# Editing a nanobody against a DNA ligase adenylation domain protein

The target is an NAD-dependent DNA ligase adenylation domain-containing protein from Thermoactinomyces, possibly a single domain of it: MTKYKLTPLERIEALRRNILIHSCLYYVLDSPIWDDATYDAKARELAELQRKYPEEAKRGVYAEEFADFSESVTGFNLPIRGEWVVNKALYLRRLHDEKIKGGRADET

The starting binder is a 121-residue nanobody (VHH): QVQLQESGGGLVQAGGSLRLSCTYSGQISGIIYVGWFRQAPGKERETVATIEKLGGGAQYADAVKGRFTISRDNAKDTVYLEMNSLKPEDTAVYYCASARALGNGGTEYNWGQGTQVTVSS

Folding the sequences together gives this model.
Amino acid sequence: MTKYKLTPLERIEALRRNILIHSCLYYVLDSPIWDDATYDAKARELAELQRKYPEEAKRGVYAEEFADFSESVTGFNLPIRGEWVVNKALYLRRLHDEKIKGGRADET
Amino acid sequence: QVQLQESGGGLVQAGGSLRLSCTYSGQISGIIYVGWFRQAPGKERETVATIEKLGGGAQYADAVKGRFTISRDNAKDTVYLEMNSLKPEDTAVYYCASARALGNGGTEYNWGQGTQVTVSS
């Protein structure tokens, strides 16, 4: 049985999107879903992937904005206020709130 | 708003070490960074070191690079400043402060009451 495996570029792009969305949840919407440790781990993973795959790091969505990204770079100055990012963050917040109402209230 | 409380100040001889702590509370989501600032008598307040709450990136004033270390413990909502090789010119009131993002795009700054550090020759 073969599982689909993301390419390095796909992994990088997914992490870029998630960093933007969760930075928006934290900085713009005051409604974080990831705790600080999870955020830091995802930022570290993205930084390591971009160093390991420098050709892929130059490509894909948000490549310019993440060109100098490291695990210590603030998400605050990334493009976290764009319409797509905000809409995805709002959608995730709604889903998270519904999970808490639906019997998982221990996740706040 | 964010409330900040400093501790650990005191009198120390030149060449000595001191560790400051800053515990913050209140509306802490959205904090961009927490930092240490200092003001000596007759001088303007200056940045000493800052650390990003997410990611942990740290920045230092040139005057303290290599001697001071800022660190964070987000599980305890605390930021530390380890000060080594202290000099009389490090004498100042040290303030902890936070920058927090507001939903409207602005930034809210909050300050602690300060803790005195005195370095004798």

The site on the target includes the helical residues Y26, Y27, D36, Y39, D40, A43 and F76, together with loop residues such as D30, P32 and the stretch from E71 to T74.

Every structure and effect here is computed, not measured. Each variant is built from and compared with the reference, the best design so far. Numbering runs sequentially along each chain rather than following an antibody scheme, and all edits are to the binder.

## I31R/L54F/G57S/G103S

Problem: What happens when I31R/L54F/G57S/G103S changes all three CDR loops at once?

Solution: The variant is predicted to destabilize the complex greatly, and no reliable binding arrangement emerges. In the reference, binder I31 makes a backbone hydrogen bond to target Y26, and binder L54 rests against target Y26, Y27, D36 and Y39. The two glycines only graze the target. With four simultaneous edits, none can be singled out, and the starting design stays.

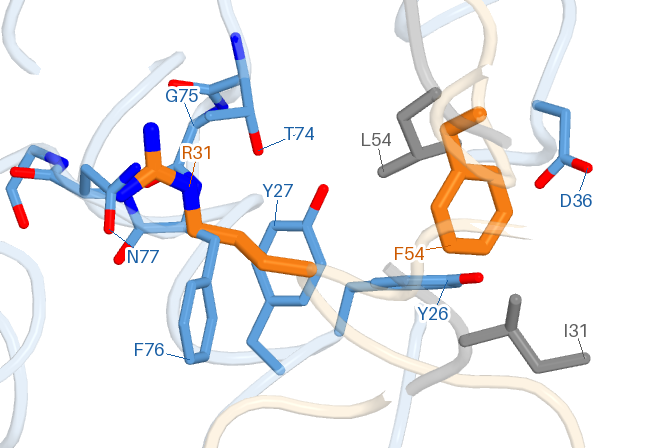
L54F and I31R overlaid on the earlier pose near target Y26, Y27 and D36, with old side chains gray, new ones orange and target residues blue. In every panel, a dashed line is a polar contact in that particular model; a bond that most other predictions lack is treated as absent in the text.

## N104S

Problem: What does N104S, a smaller polar side chain in CDR3, do?

Solution: The modelled interaction gets stronger, and this variant becomes the reference. Neither asparagine nor serine keeps a steady contact with the target, but nearby binder L102 gains a backbone hydrogen bond to target R81. The benefit may be indirect, through the way the loop settles.

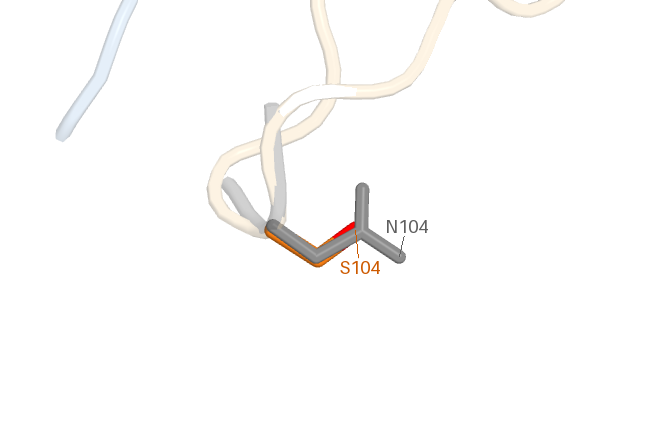
N104S, with no target residue near enough to draw.

## S29L/G30P/I31L/K53W

Problem: How does the complex respond to S29L/G30P/I31L/K53W, in CDR1 and CDR2?

Solution: The modelled interaction gets much weaker, with no dependable placement, so the reference stays. Binder S29 normally hydrogen-bonds to target D30 and leans on P32. Binder G30, I31 and K53 all hydrogen-bond to target Y26, and the lysine also forms a salt bridge with target D36. The edits remove a hydroxyl, a backbone NH and a positive charge, any of which could matter.

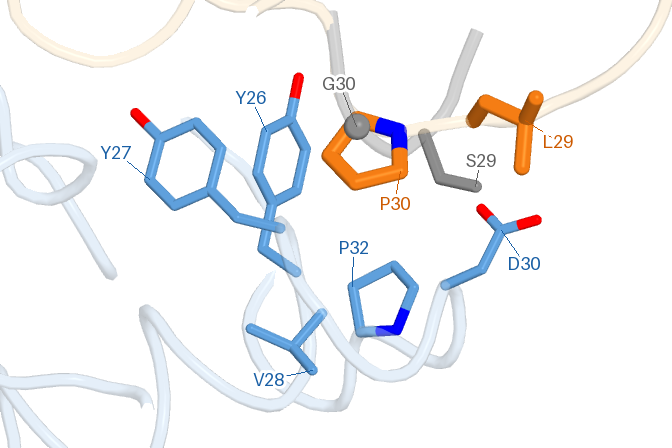
G30P and S29L overlaid on the earlier pose near target Y26, Y27, D30 and P32.

## G55L

Problem: What follows when G55L gives a CDR2 glycine a hydrophobic side chain?

Solution: Predicted stability is about the same, and the edit is not kept. Leucine preserves the backbone hydrogen bond to target D40 and adds packing against target Y39, D40, A43 and E71. Meanwhile, binder Q27 loses a hydrogen bond to target D30, which may offset the gain.

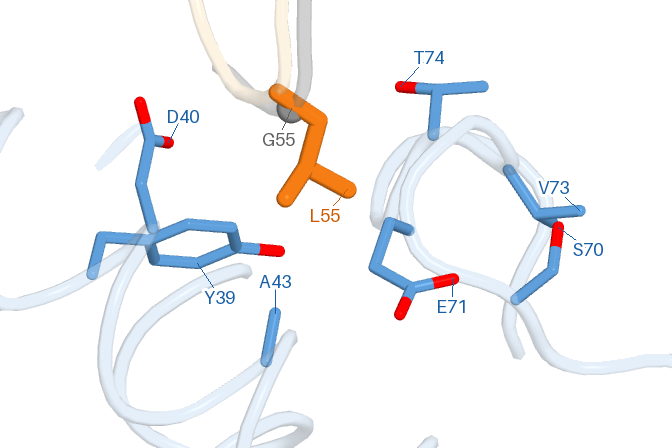
G55L beside target Y39, D40, A43 and E71.

## K53H

Problem: How does K53H, in CDR2, compare with the reference?

Solution: It is predicted to destabilize the complex severely and is dropped. Lysine hydrogen-bonds to target Y26 and pairs with target D36, whereas the histidine variant has no trustworthy pose. Histidine is shorter and mostly uncharged at neutral pH, so it probably cannot serve both partners.

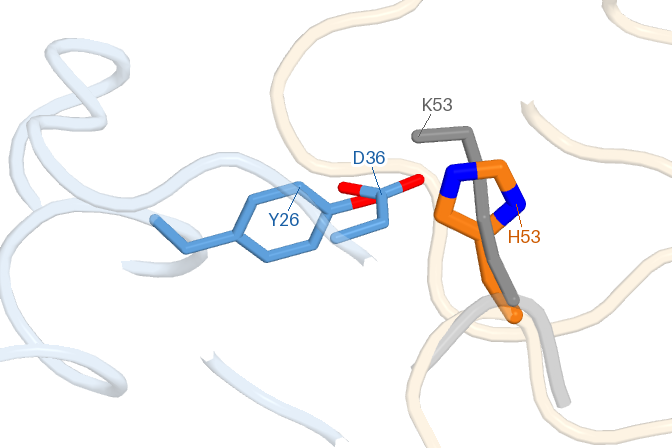
K53H overlaid on the earlier pose beside target Y26 and D36.

## L54F

Problem: What does L54F do on its own in CDR2?

Solution: The modelled interaction becomes far weaker, and leucine stays. It nestles among target Y26, Y27, D36 and Y39, but with phenylalanine the binder cannot be placed with confidence. Both side chains are hydrophobic, which suggests that size and shape matter here.

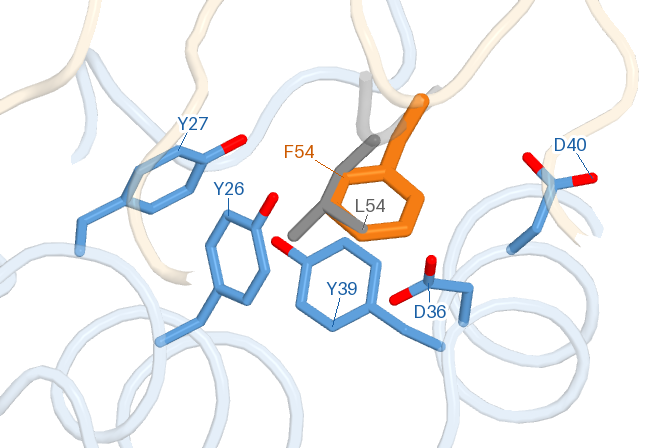
L54F among target Y26, Y27, D36, Y39 and D40.

## I28T/E52L/A58T/L102W

Problem: What is the combined effect of I28T/E52L/A58T/L102W, spread over the three loops?

Solution: This set is predicted to stabilize the complex, and all four edits enter the reference. Binder E52 touches target T74 and hydrogen-bonds to its backbone, while leucine trades that bond for packing on both V73 and T74. Binder position 28 still only brushes target Y26, and position 58 still has no steady partner.

Binder positions 102 and 103 lose their backbone hydrogen bonds to target R81, as does binder G30 its bond to target Y26. Better nonpolar packing at position 52 is a plausible source of the gain, but no variant isolates it.

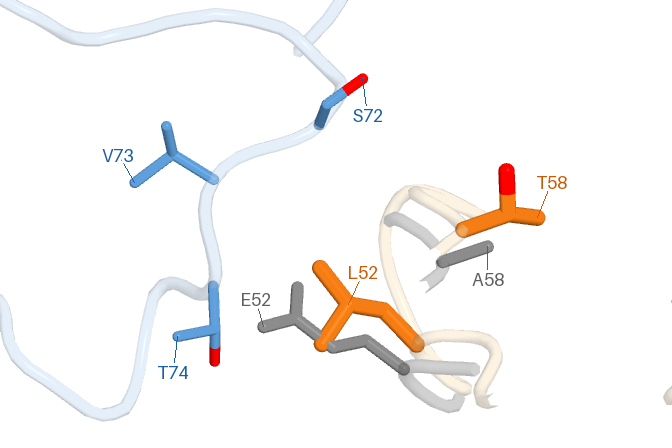
E52L and A58T with target S72, V73 and T74.

## K53R

Problem: What happens when K53R exchanges one positive side chain for another in CDR2?

Solution: A large destabilization is predicted, so lysine stays. Arginine keeps the salt bridge with target D36 but loses the hydrogen bond to target Y26. Binder S29 and L52 also come off target P32 and V73, respectively, while binder I32 picks up target T74. Charge alone seems insufficient, and lysine's compact tip may be what suits both partners.

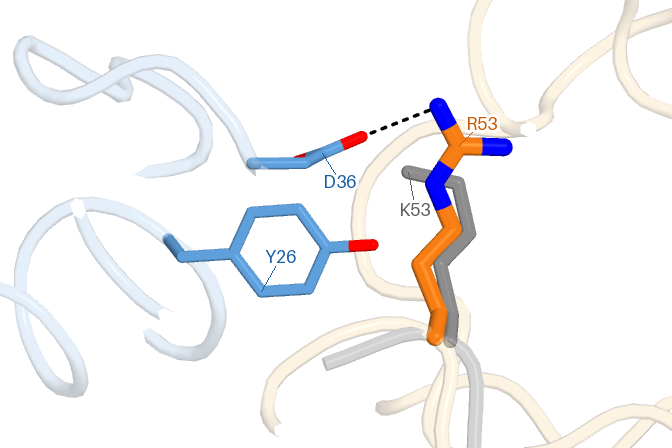
K53R beside target Y26 and D36.

## S104R

Problem: What does the positive charge of S104R do in CDR3?

Solution: The modelled interaction is essentially unchanged, and serine is retained. Either side chain merely grazes target R81, although binder G30 regains its backbone hydrogen bond with target Y26. Position 104 appears too peripheral for the added charge to count for much.

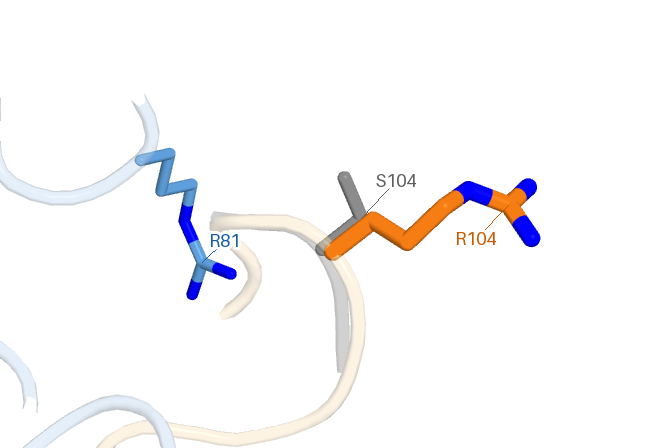
S104R near target R81.

## L52I

Problem: How does L52I, a swap between isomers in CDR2, turn out?

Solution: It is predicted to destabilize the complex sharply and is discarded. Leucine lies on target V73 and T74, whereas isoleucine lies on S72 and T74. Binder I32 gains target T74, and binder S29 loses its packing on target P32. Branching closer to the backbone may shift how the nanobody sits.

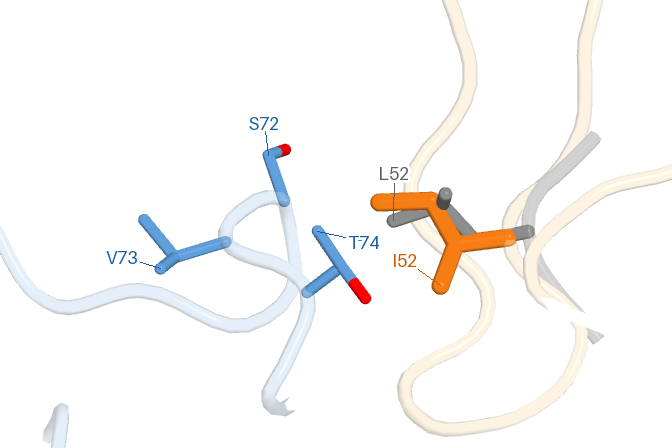
L52I against target S72, V73 and T74.

## I31F

Problem: What comes of I31F, which puts an aromatic ring in CDR1?

Solution: The modelled interaction gets weaker, leaving the reference as it is. The backbone hydrogen bond from position 31 to target Y26 survives, but binder K53 loses its own bond to that tyrosine. The ring may disturb a neighbouring contact without adding one of its own.

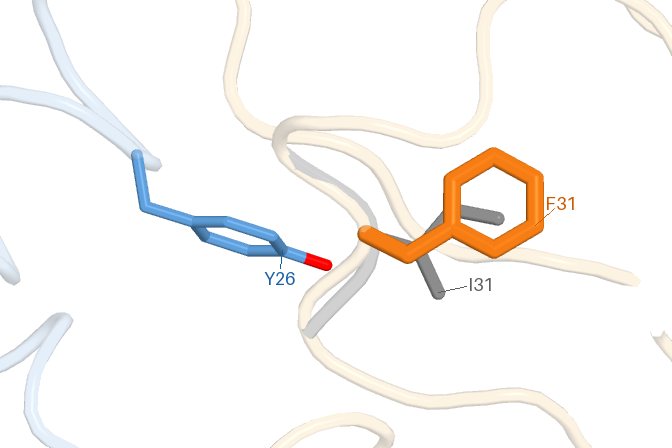
I31F beside target Y26.

## L54F on the updated reference

Problem: How does L54F fare now that its CDR2 neighbour at position 52 is leucine?

Solution: Again it is predicted to destabilize the complex greatly, and it is not kept. This time the contacts can be read: phenylalanine still touches target Y26, D36 and Y39, but exchanges Y27 for D40. Binder N74 loses its hydrogen bond to target D36, binder L52 slides from target V73 to S72, and binder I32 gains target T74. The larger ring seems to fit only by displacing its surroundings.

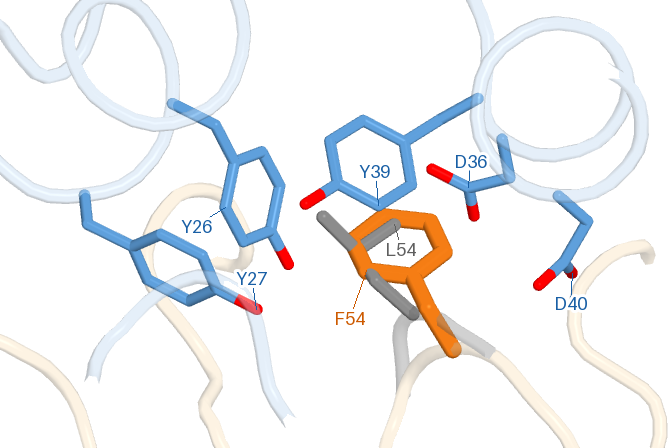
L54F with target Y26, Y27, D36, Y39 and D40.

## L54T

Problem: What about L54T, a smaller and more polar residue at the same position?

Solution: The modelled interaction weakens drastically, with no credible pose, and leucine stays. Threonine is probably too short and polar to replace leucine's packing among target Y26, Y27, D36 and Y39. Together with phenylalanine, this suggests a space closely matched to leucine.

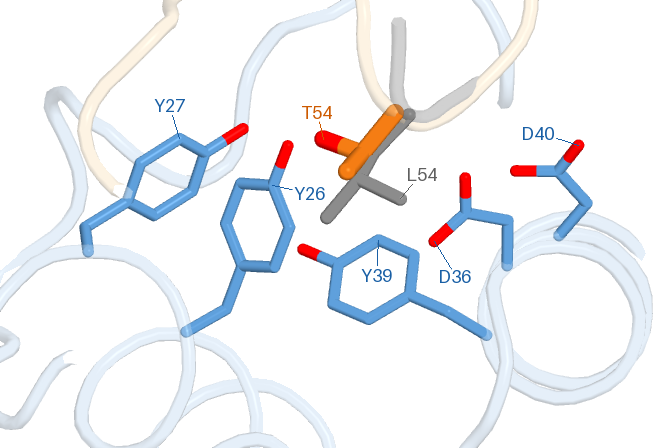
L54T overlaid on the earlier pose among target Y26, Y27, D36 and Y39.

## S29A/L54T/G56N/G103S

Problem: What results from S29A/L54T/G56N/G103S, with edits in every CDR?

Solution: The variant is predicted to be far less stable in complex, cannot be placed reliably, and is set aside. Alanine lacks the hydroxyl that binder S29 offers target D30, while the two replaced glycines only skim target E71 and R81. L54T alone has a similar effect, so little can be learned about the other three edits.

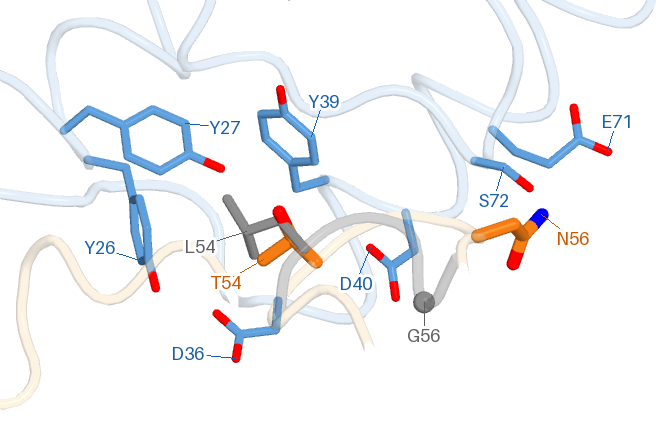
L54T and G56N overlaid on the earlier pose near target Y26, Y39, E71 and S72.

## G56R

Problem: What does G56R, a long positive side chain in CDR2, contribute?

Solution: Predicted stability hardly moves, so glycine stays. Where glycine barely reaches target E71, arginine packs against it and forms both a salt bridge and a backbone hydrogen bond. Binder G30 also regains its bond with target Y26, but binder L54 loses contact with target Y27. That loss, or the cost of pulling charges out of water, may cancel the gains.

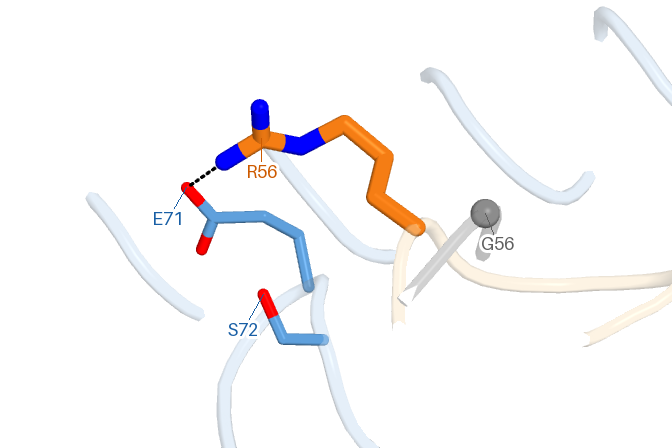
G56R beside target E71 and S72.

## I32V

Problem: What happens when I32V trims one carbon from a CDR1 side chain?

Solution: The edit is predicted to destabilize the complex and is not carried forward. Valine still touches target Y27 and F76, but binder A101 loses target Y27. New contacts from binder S29 to target D30 and from binder G30 to target Y26 do not compensate. Isoleucine's extra carbon probably helps fill this aromatic patch.

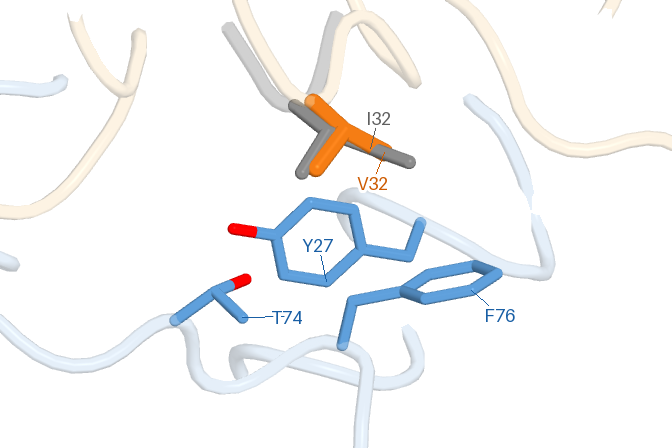
I32V with target Y27, T74 and F76.

## G30F/L52S/K53Y/L54N

Problem: How does the binder fare with G30F/L52S/K53Y/L54N, one edit in CDR1 and three in CDR2?

Solution: The modelled interaction is much weaker, no convincing pose appears, and the reference stays. Two leucines that pack on the target turn polar, and the charge facing target D36 disappears. A ring also replaces the glycine next to target Y26 and Y27. The result fits the sensitivity of binder positions 52 to 54, without separating their roles.

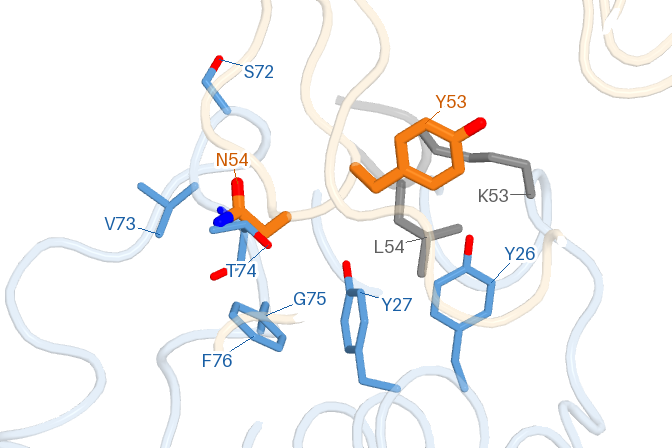
L54N and K53Y overlaid on the earlier pose near target Y26, Y27, V73 and T74.

## G55L on the updated reference

Problem: What does G55L do in CDR2 now that the reference carries I28T/E52L/A58T/L102W?

Solution: Here it is predicted to stabilize the complex, and it joins the reference. Leucine keeps the backbone hydrogen bond to target D40, adds one to R44, and packs on target D40, A43 and E71. Binder G30 regains its bond with target Y26, though binder R72 now lies near the like-charged target R44. The same edit makes no clear difference on the earlier reference, so its value seems to depend on the surrounding sequence.

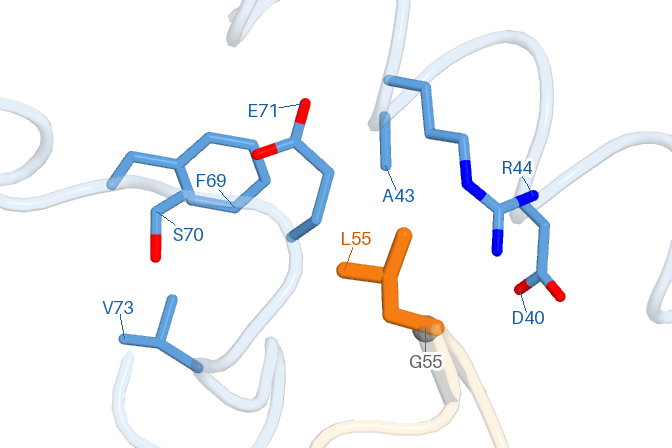
G55L beside target D40, A43, R44 and E71.

## I31M/L54R/L55Y/G57M

Problem: What is the effect of I31M/L54R/L55Y/G57M, in CDR1 and CDR2?

Solution: The modelled interaction gets far weaker, the pose is uncertain, and the reference stands. Arginine puts a charge where binder L54 packs among the target's tyrosines, and tyrosine adds bulk where binder L55 meets target A43. The methionines replace a residue whose backbone bonds to target Y26 and a glycine that grazes target E71 and S72. L54R is a reasonable suspect, but it is not tested alone.

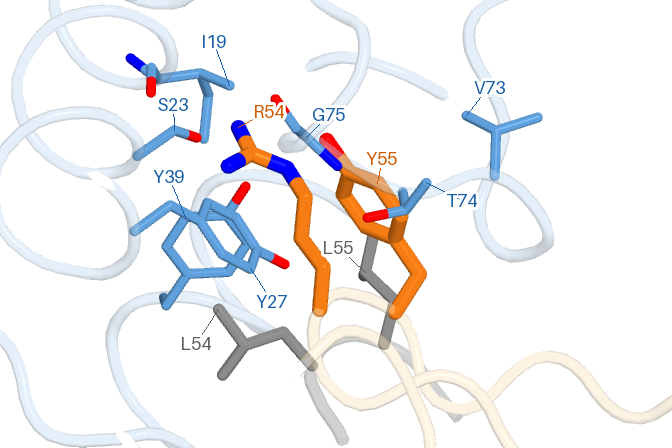
L55Y and L54R overlaid on the earlier pose near target Y27, Y39, V73 and T74.

## The resulting design and what the target wants

The best design carries I28T/E52L/G55L/A58T/L102W/N104S: QVQLQESGGGLVQAGGSLRLSCTYSGQTSGIIYVGWFRQAPGKERETVATILKLLGGTQYADAVKGRFTISRDNAKDTVYLEMNSLKPEDTAVYYCASARAWGSGGTEYNWGQGTQVTVSS

Its modelled interaction is far stronger than that of the starting design, and its interface is predicted with confidence.

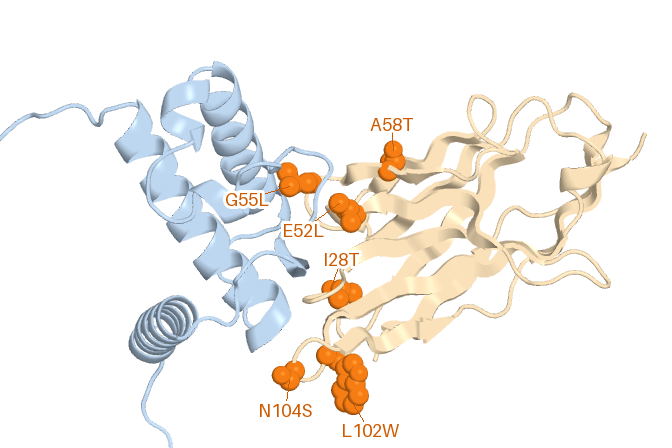
The whole final complex, with the target pale blue, the binder pale orange and side chains that differ from the start as orange spheres.

The predictions favor a closely fitted CDR2. Binder L52 covers target V73 and T74, K53 links target Y26 and D36, and L54 sits among target Y26, Y27, D36 and Y39. In this setting, leucine at position 55 extends the interface over target D40, A43 and E71.

In CDR1, binder positions 28, 30 and 31 hold target Y26 through backbone hydrogen bonds, and S29 offers a small polar side chain to target D30. Binder I32, with A101 from CDR3, supplies nonpolar packing on target Y27 and F76. Framework residues R72 and N74, never edited here, meet the target's acidic D40 and D36.

The predictions disfavor even conservative swaps in this core: isoleucine at 52, arginine or histidine at 53, phenylalanine or threonine at 54, phenylalanine at 31 and valine at 32. Arginine at the peripheral positions 56 and 104 brings no clear gain. What they favor is lysine at 53 with aliphatic side chains of just the fitting size and branching around it.